# Nanobody design against a Geotalea PWHR motif protein

The target was a Geotalea protein related to methylated DNA–protein cysteine S-methyltransferases and carrying a PWHR motif; the sequence may cover just one domain. The site centred on its helix around S8–C16, with L31, the I53 loop and the W102–G107 loop alongside.

Target sequence: MKSPNNYSHIYSIVACIPNGRVATYGQIARLAGIPGGARLVGYALSVLADRSIPWHRVVNARGEISPRSGSVTAGDVQRLRLEEEGVQFDRQGRIVLSRYQWRQQHGARQIA

Starting nanobody (VHH): EVQLVESGGGLVQAGGSLRLSCVASGIDIGRNSLAWYRQPPGNERDWVATINSRGTFYADSVKGRFTVSRDNAKNTLYLQMNSLEPEDTATYYCWDIDYDIWGQGTLVTVSS

The predicted pose of the binder on its target:
Amino acid sequence: MKSPNNYSHIYSIVACIPNGRVATYGQIARLAGIPGGARLVGYALSVLADRSIPWHRVVNARGEISPRSGSVTAGDVQRLRLEEEGVQFDRQGRIVLSRYQWRQQHGARQIA
Amino acid sequence: EVQLVESGGGLVQAGGSLRLSCVASGIDIGRNSLAWYRQPPGNERDWVATINSRGTFYADSVKGRFTVSRDNAKNTLYLQMNSLEPEDTATYYCWDIDYDIWGQGTLVTVSS
């Protein structure tokens, strides 16, 4: 079975998230050229076979790691990997996106 | 100023080869995530290939025919295009994903 072209594109973008940073599903979708495709990103990551791709760095818009398909173990793995990279969770189990979200350096830096 | 400048485009017969270059200035592409996209005439921009610290990724339509690489000493991204087909006709753009900066494009025309 061929992966849809979108999946390979999504995986290539996810692979670009730096160690110690996170990206939201919507951010990945936008960078992969599928605005509004946050659910497609989630599905692509749920069927991801190549475990070297840093799926654990993708979180929802509130900075939450979501249990997937009822798997509490997957959430525990995700949290542990992020903590190993120095990402801190607050008391509500959320990641402060203003601190940890992957930010591209563009336009605004050139203006200064 | 940060700039990406593509070159190497031109007219080539089907089955032929071209090597595109994308020279960066104002930034060090170092370990940045870089990508090639193409826009066929009258169509939307399509993803072609990505290179990052984990390796390379290719759209299904070019896998096995195109190779992305970089030379950090020359601050240059390359796309080697072999076994070209008329459907590869497009303006090719490079993108530095980390800085969110695009080049102006280089036209590739593949004649049958």
């Amino acid at each position: 079975m061929k992966s849809p072209n979108n999946y390979s594109h999504i995986y290539s973008i996810v692979a670009c998230i730096p160690n110690g940073r996170v990206a939201t599903y919507g951010q990945i979708a936008r960078l992969a050229g599928i605005p509004g495709g946050a659910r497609l990103v989630g599905y692509a990551l749920s069927v991801l076979a190549d475990r070297s791709i840093p799926w654990h760095r993708v979180v929802n818009a509130r900075g939450e790691i979501s249990p997937r398909s009822g798997s509490v173990t997957a959430g525990d793995v995700q949290r542990l990997r992020l903590e190993e990279e120095g990402v801190q969770f607050d008391r509500q189990g959320r990641i402060v996106l203003s601190r940890y979200q992957w930010r591209q350096q563009h336009g605004a830096r050139q203006i200064a | 100023e940060v700039q990406l400048v593509e070159s190497g485009g031109g007219l080539v017969q089907a089955g032929g080869s071209l090597r595109l270059s994308c020279v960066a200035s104002g930034i060090d592409i170092g370990r940045n995530s870089l990508a090639w996209y193409r826009q066929p005439p009258g169509n939307e921009r399509d993803w072609v290939a990505t290179i990052n610290s984990r390796g390379t990724f290719y759209a299904d339509s070019v896998k096995g025919r195109f190779t992305v690489s970089r030379d950090n000493a020359k601050n240059t991204l390359y796309l080697q295009m072999n076994s070209l087909e008329p459907e590869d006709t497009a303006t090719y753009y490079c993108w530095d994903i980390d800085y969110d900066i695009w080049g102006q494009g280089t036209l590739v025309t593949v004649s049958s």

Numbering is sequential along each chain, with no antibody scheme applied. All structures and effects on binding are a prediction model's estimates, and none was measured. Each candidate was compared with its parent, the best design up to that point.

## F57V

F57V was far inferior by the score. In the parent, this CDR2 phenylalanine lay against target Y11, S12 and A15; with valine, the model could not place the binder reliably. The short, branched side chain probably covered too little of the helix.

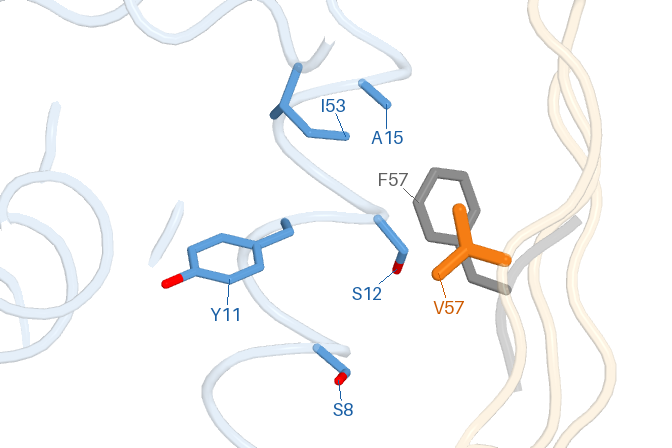
F57V beside target Y11, S12 and A15, with the old side chain gray, the new one orange and target residues blue. Dashes in these pictures mark polar contacts in a single prediction; the text counts only contacts that most of the models share.

## I97D

I97D brought a large predicted loss. CDR3 I97 had rested against target W102 and made a backbone hydrogen bond to target Q104. With aspartate, no convincing complex emerged, plausibly because a charge is costly to bury beside a tryptophan ring.

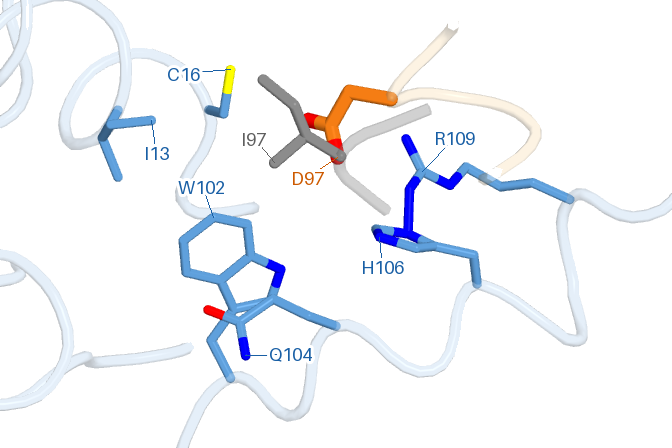
I97D with target C16, W102 and Q104.

## R54Y

R54Y was predicted to bind more tightly and became the parent. The CDR2 arginine had touched target A15 and P54 and hydrogen-bonded to the target S52 backbone, but sat near the like charge of target R57. Tyrosine gave up that bond, kept A15 and P54, and added target I53. Better nonpolar contact and less repulsion may have outweighed the losses, which included binder T50's hydrogen bond to target S12 and binder N52's contact with target C16.

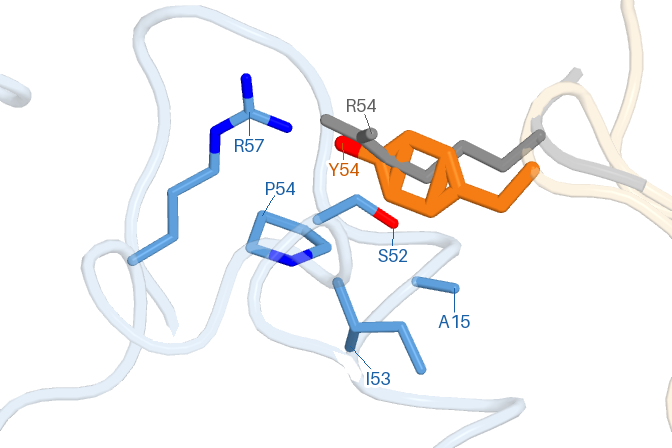
R54Y near target A15, I53, P54 and R57.

## Y54N+Y58D

Y54N+Y58D ranked far lower. Asparagine only grazed target A15, giving up the ring's contacts with target I53 and P54, while CDR2 position 58 lost a faint touch on target S8. Binder N52 gained a hydrogen bond to the target A15 backbone. Losing the ring at 54 seemed the likelier cause, although the edits were not separated.

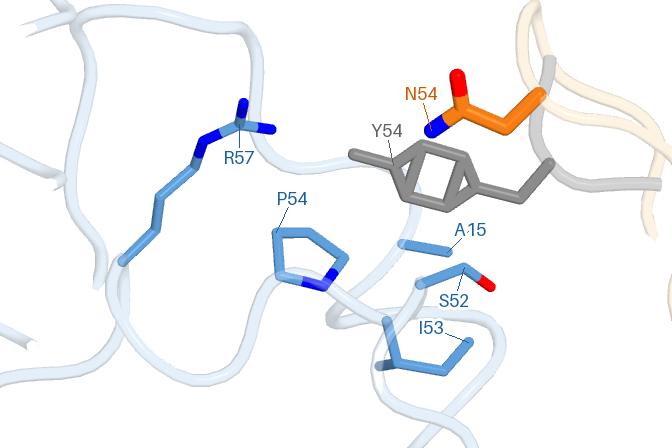
Y54N near target A15, I53 and P54.

## S53T

S53T left the ranking about level, and the parent stayed. Neither serine nor threonine at this CDR2 position made lasting contact with the target, so the extra methyl group presumably had little to affect.

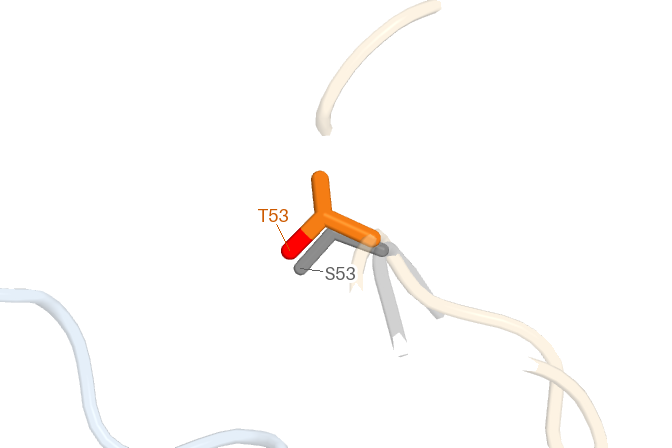
S53T, with no target residue close enough to be drawn.

## F57L+D98A

F57L+D98A was much less likely to bind, by the model. The binder adopted a different pose, with L57 against target I13, L31 and W102 instead of the ring's Y11, S12, A15 and I53. CDR3 position 98 lost its backbone hydrogen bond to target Q105. The result agreed with F57V in suggesting a need for the ring, but D98A may have contributed.

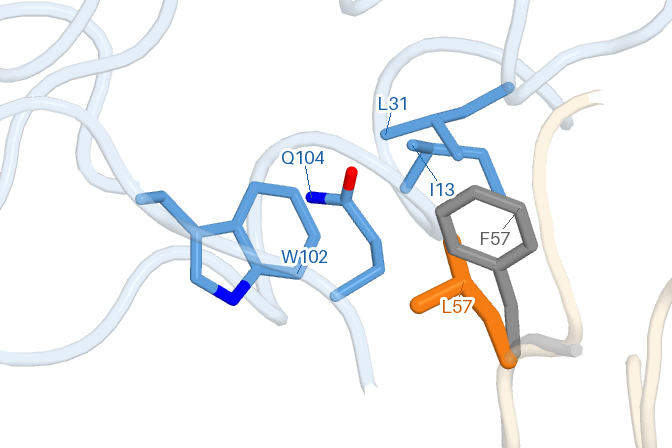
F57L with target I13, L31, W102 and Q104, the old binder laid onto the new pose.

## Y54Q

Y54Q was inferior by the score. Glutamine reached target A15 but not I53 or P54, and binder D100 lost contact with target H106. Binder T50 and N52 recovered their contacts with target S12 and C16. In this parent, a flexible amide appeared a poor substitute for a ring lying on nonpolar side chains.

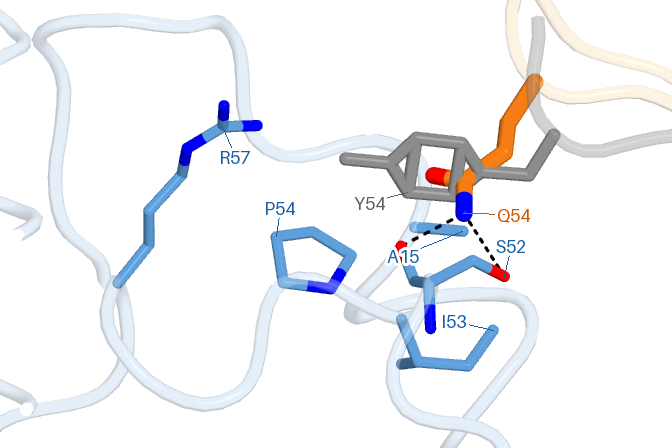
Y54Q near target A15, I53 and P54.

## N52G+Y58D

N52G+Y58D produced no clear predicted change and was not kept. Glycine removed CDR2 N52's light contacts with target S12, A15 and C16, while D58 still brushed target S8. Binder Y54 traded contact with target P54 for hydrogen bonds to target D50 and S52, and binder T50 bonded to target S12 again. Binder I97 lost its contact with target C16 and its bond to target Q104. These changes may have cancelled out. Tolerance of Y58D here pointed further toward Y54N as the cause of the earlier loss.

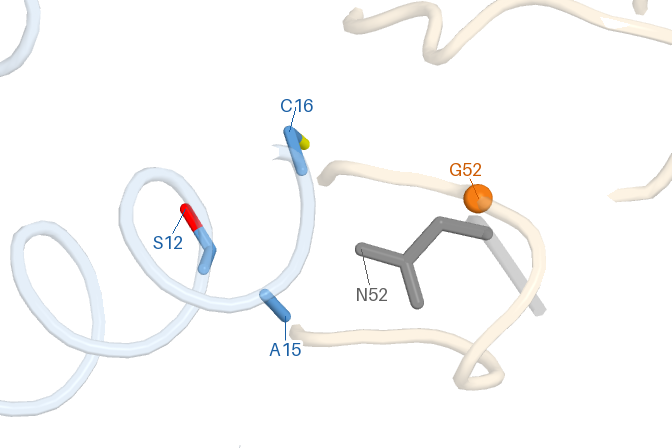
N52G with target S12, A15 and C16.

## N52G+D98E

N52G+D98E ranked about level with the parent, which was retained. Position 52 again lost only light contacts, and E98 preserved the backbone hydrogen bond to target Q105. That bond uses main-chain atoms, which may explain why a longer acidic side chain was accommodated.

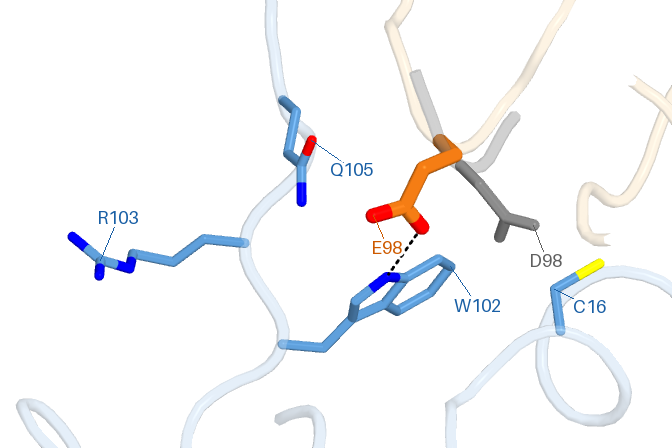
D98E with target W102, R103 and Q105.

## Y54G+D100K

Y54G+D100K was predicted to bind far more weakly. Glycine gave up all the tyrosine's contacts with target A15, I53 and P54. In CDR3, K100 kept target Q104 but lost H106, and binder I97's backbone bond to Q104 disappeared. Either the missing ring or the charge reversal could have been responsible.

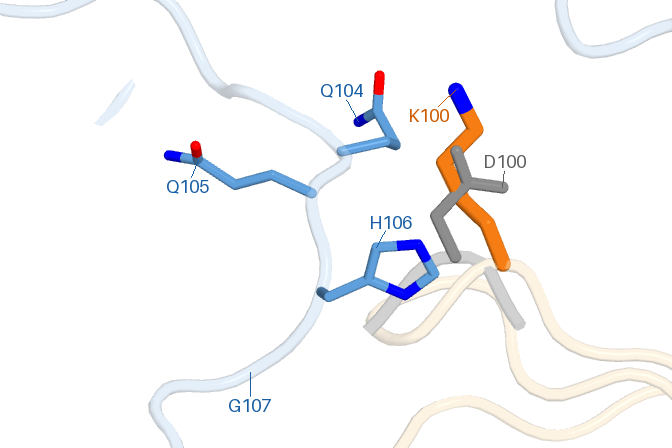
D100K with target Q104, Q105, H106 and G107.

## I97N

I97N ranked much lower. Isoleucine had lain against target C16 and W102, its backbone bonded to target Q104, whereas the asparagine candidate had no dependable placement. Since a neutral amide fared poorly as aspartate had, the position probably needed a hydrophobic side chain, and charge alone was not the problem.

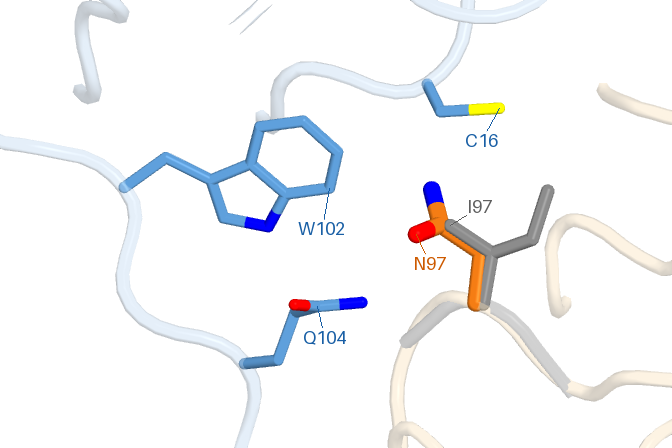
I97N with target C16, W102 and Q104, the variant laid onto the earlier design's pose.

## Y54R+G55S

Y54R+G55S gave a predicted gain and became the parent. Neither new CDR2 residue held a persistent contact with the target, so the tyrosine's contacts with target A15, I53 and P54 went, as did binder I97's with target C16. However, binder T50 hydrogen-bonded to target S12, and binder N52 to the target A15 backbone.

Because arginine restored the starting residue, this candidate differed from the start only by G55S, which isolated the serine's benefit in that background. Replacing a flexible glycine may have steadied CDR2 or changed its shape, though the contacts did not establish a mechanism.

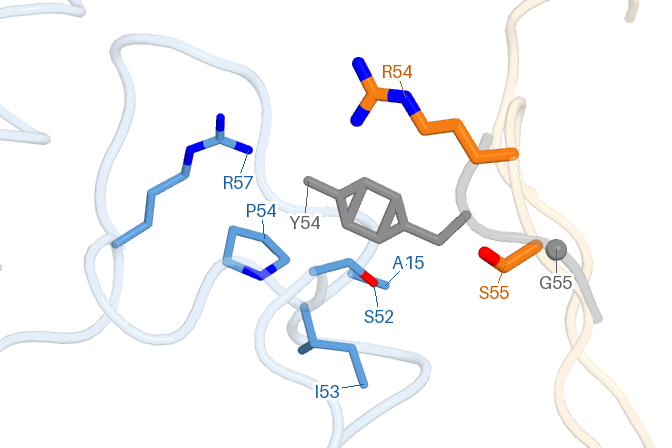
Y54R+G55S near target A15, I53, P54 and R57.

## S33L

With S33L, the predicted loss was large. The small CDR1 serine had fitted against target C16, and leucine left the model unsure where the binder sat. There was probably no room for a bulkier side chain so close to the helix.

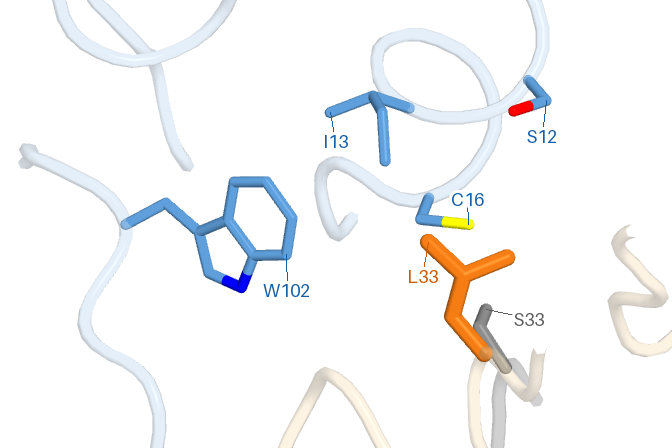
S33L with target S12, I13, C16 and W102, the variant laid onto the earlier design's pose.

## D98V

D98V was less likely to bind, by the model. Valine kept the backbone hydrogen bond to target Q105 and added contact with that residue, while binder D100 gained a hydrogen bond to target H106. These contacts did not explain the loss. An acidic side chain may simply suit this position better, as the tolerance of glutamate hinted.

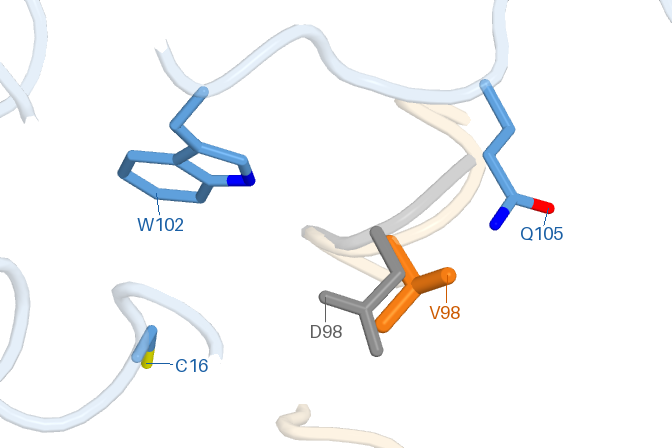
D98V with target C16, W102 and Q105.

## A59R+Y99R

A59R+Y99R was markedly inferior by the score. CDR2 position 59 only skimmed target N5 with either residue. CDR3 Y99 had lain along target Q105 and H106 and shared a backbone hydrogen bond with H106; arginine kept none of this. The pose shifted, and binder I97 lost its bond to target Q104. Y99R was the more plausible cause, but was never tested alone.

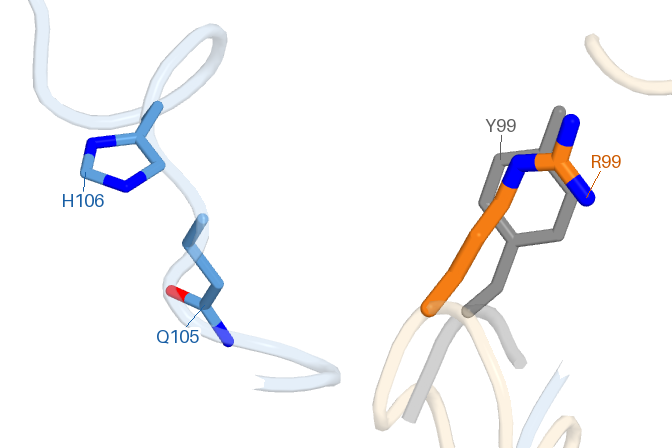
Y99R with target Q105 and H106.

## N52L

N52L was predicted to bind much more weakly. The parent's asparagine hydrogen-bonded to the target A15 backbone, and with leucine no trustworthy arrangement was found. Glycine had been tolerated in an earlier parent lacking that bond, so nonpolar bulk against the helix may have mattered as much as the lost bond.

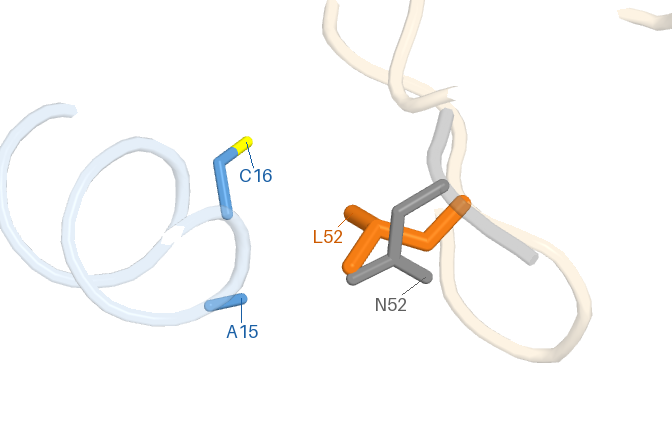
N52L with target A15 and C16.

## Final design

The best design came from Y54R+G55S, leaving G55S as the only net edit. It ranked far higher than the start, with moderate confidence in its predicted interface.

Final sequence: EVQLVESGGGLVQAGGSLRLSCVASGIDIGRNSLAWYRQPPGNERDWVATINSRSTFYADSVKGRFTVSRDNAKNTLYLQMNSLEPEDTATYYCWDIDYDIWGQGTLVTVSS

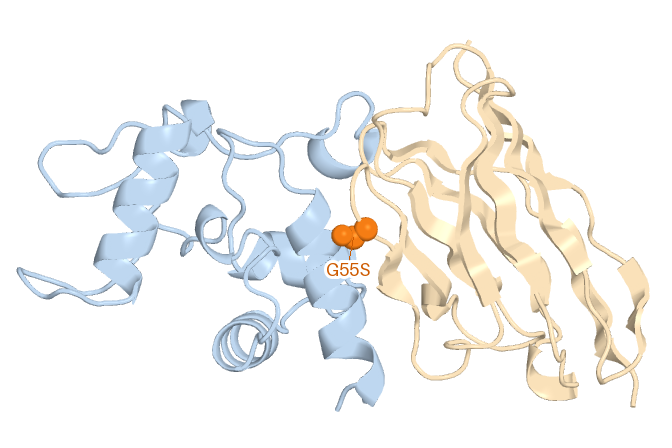
The final complex, with the target pale blue, the binder pale orange and the side chain differing from the start as orange spheres.

## What the target wants from a binder

Along the target helix, the predictions favored an aromatic ring at binder 57, covering target S12, A15 and nearby I53. They also favored a small residue at binder 33 against target C16, and asparagine at binder 52, where glycine was tolerated in paired edits. Binder Y37, W47 and T50 met target S8, H9 and S12, binder D60 bonded to target N5, and binder W95 met target L31, but none of these was varied.

At the target's W102–G107 loop, the predictions favored hydrophobic I97 against W102, with backbone hydrogen bonds from binder 97, 98 and 99 to target Q104, Q105 and H106. An acidic residue was preferred at binder 98. The case for keeping binder Y99 and D100 rested on paired edits.

In CDR2, serine was favored over glycine at 55 despite making no lasting contact. Tyrosine did best at 54 while G55 remained, but R54 with S55 ranked higher, and Y54 with S55 was untested. The clearest things to avoid, by the model, were polar residues at binder 97, leucine's bulk at 33 or 52, and loss of the ring at 57.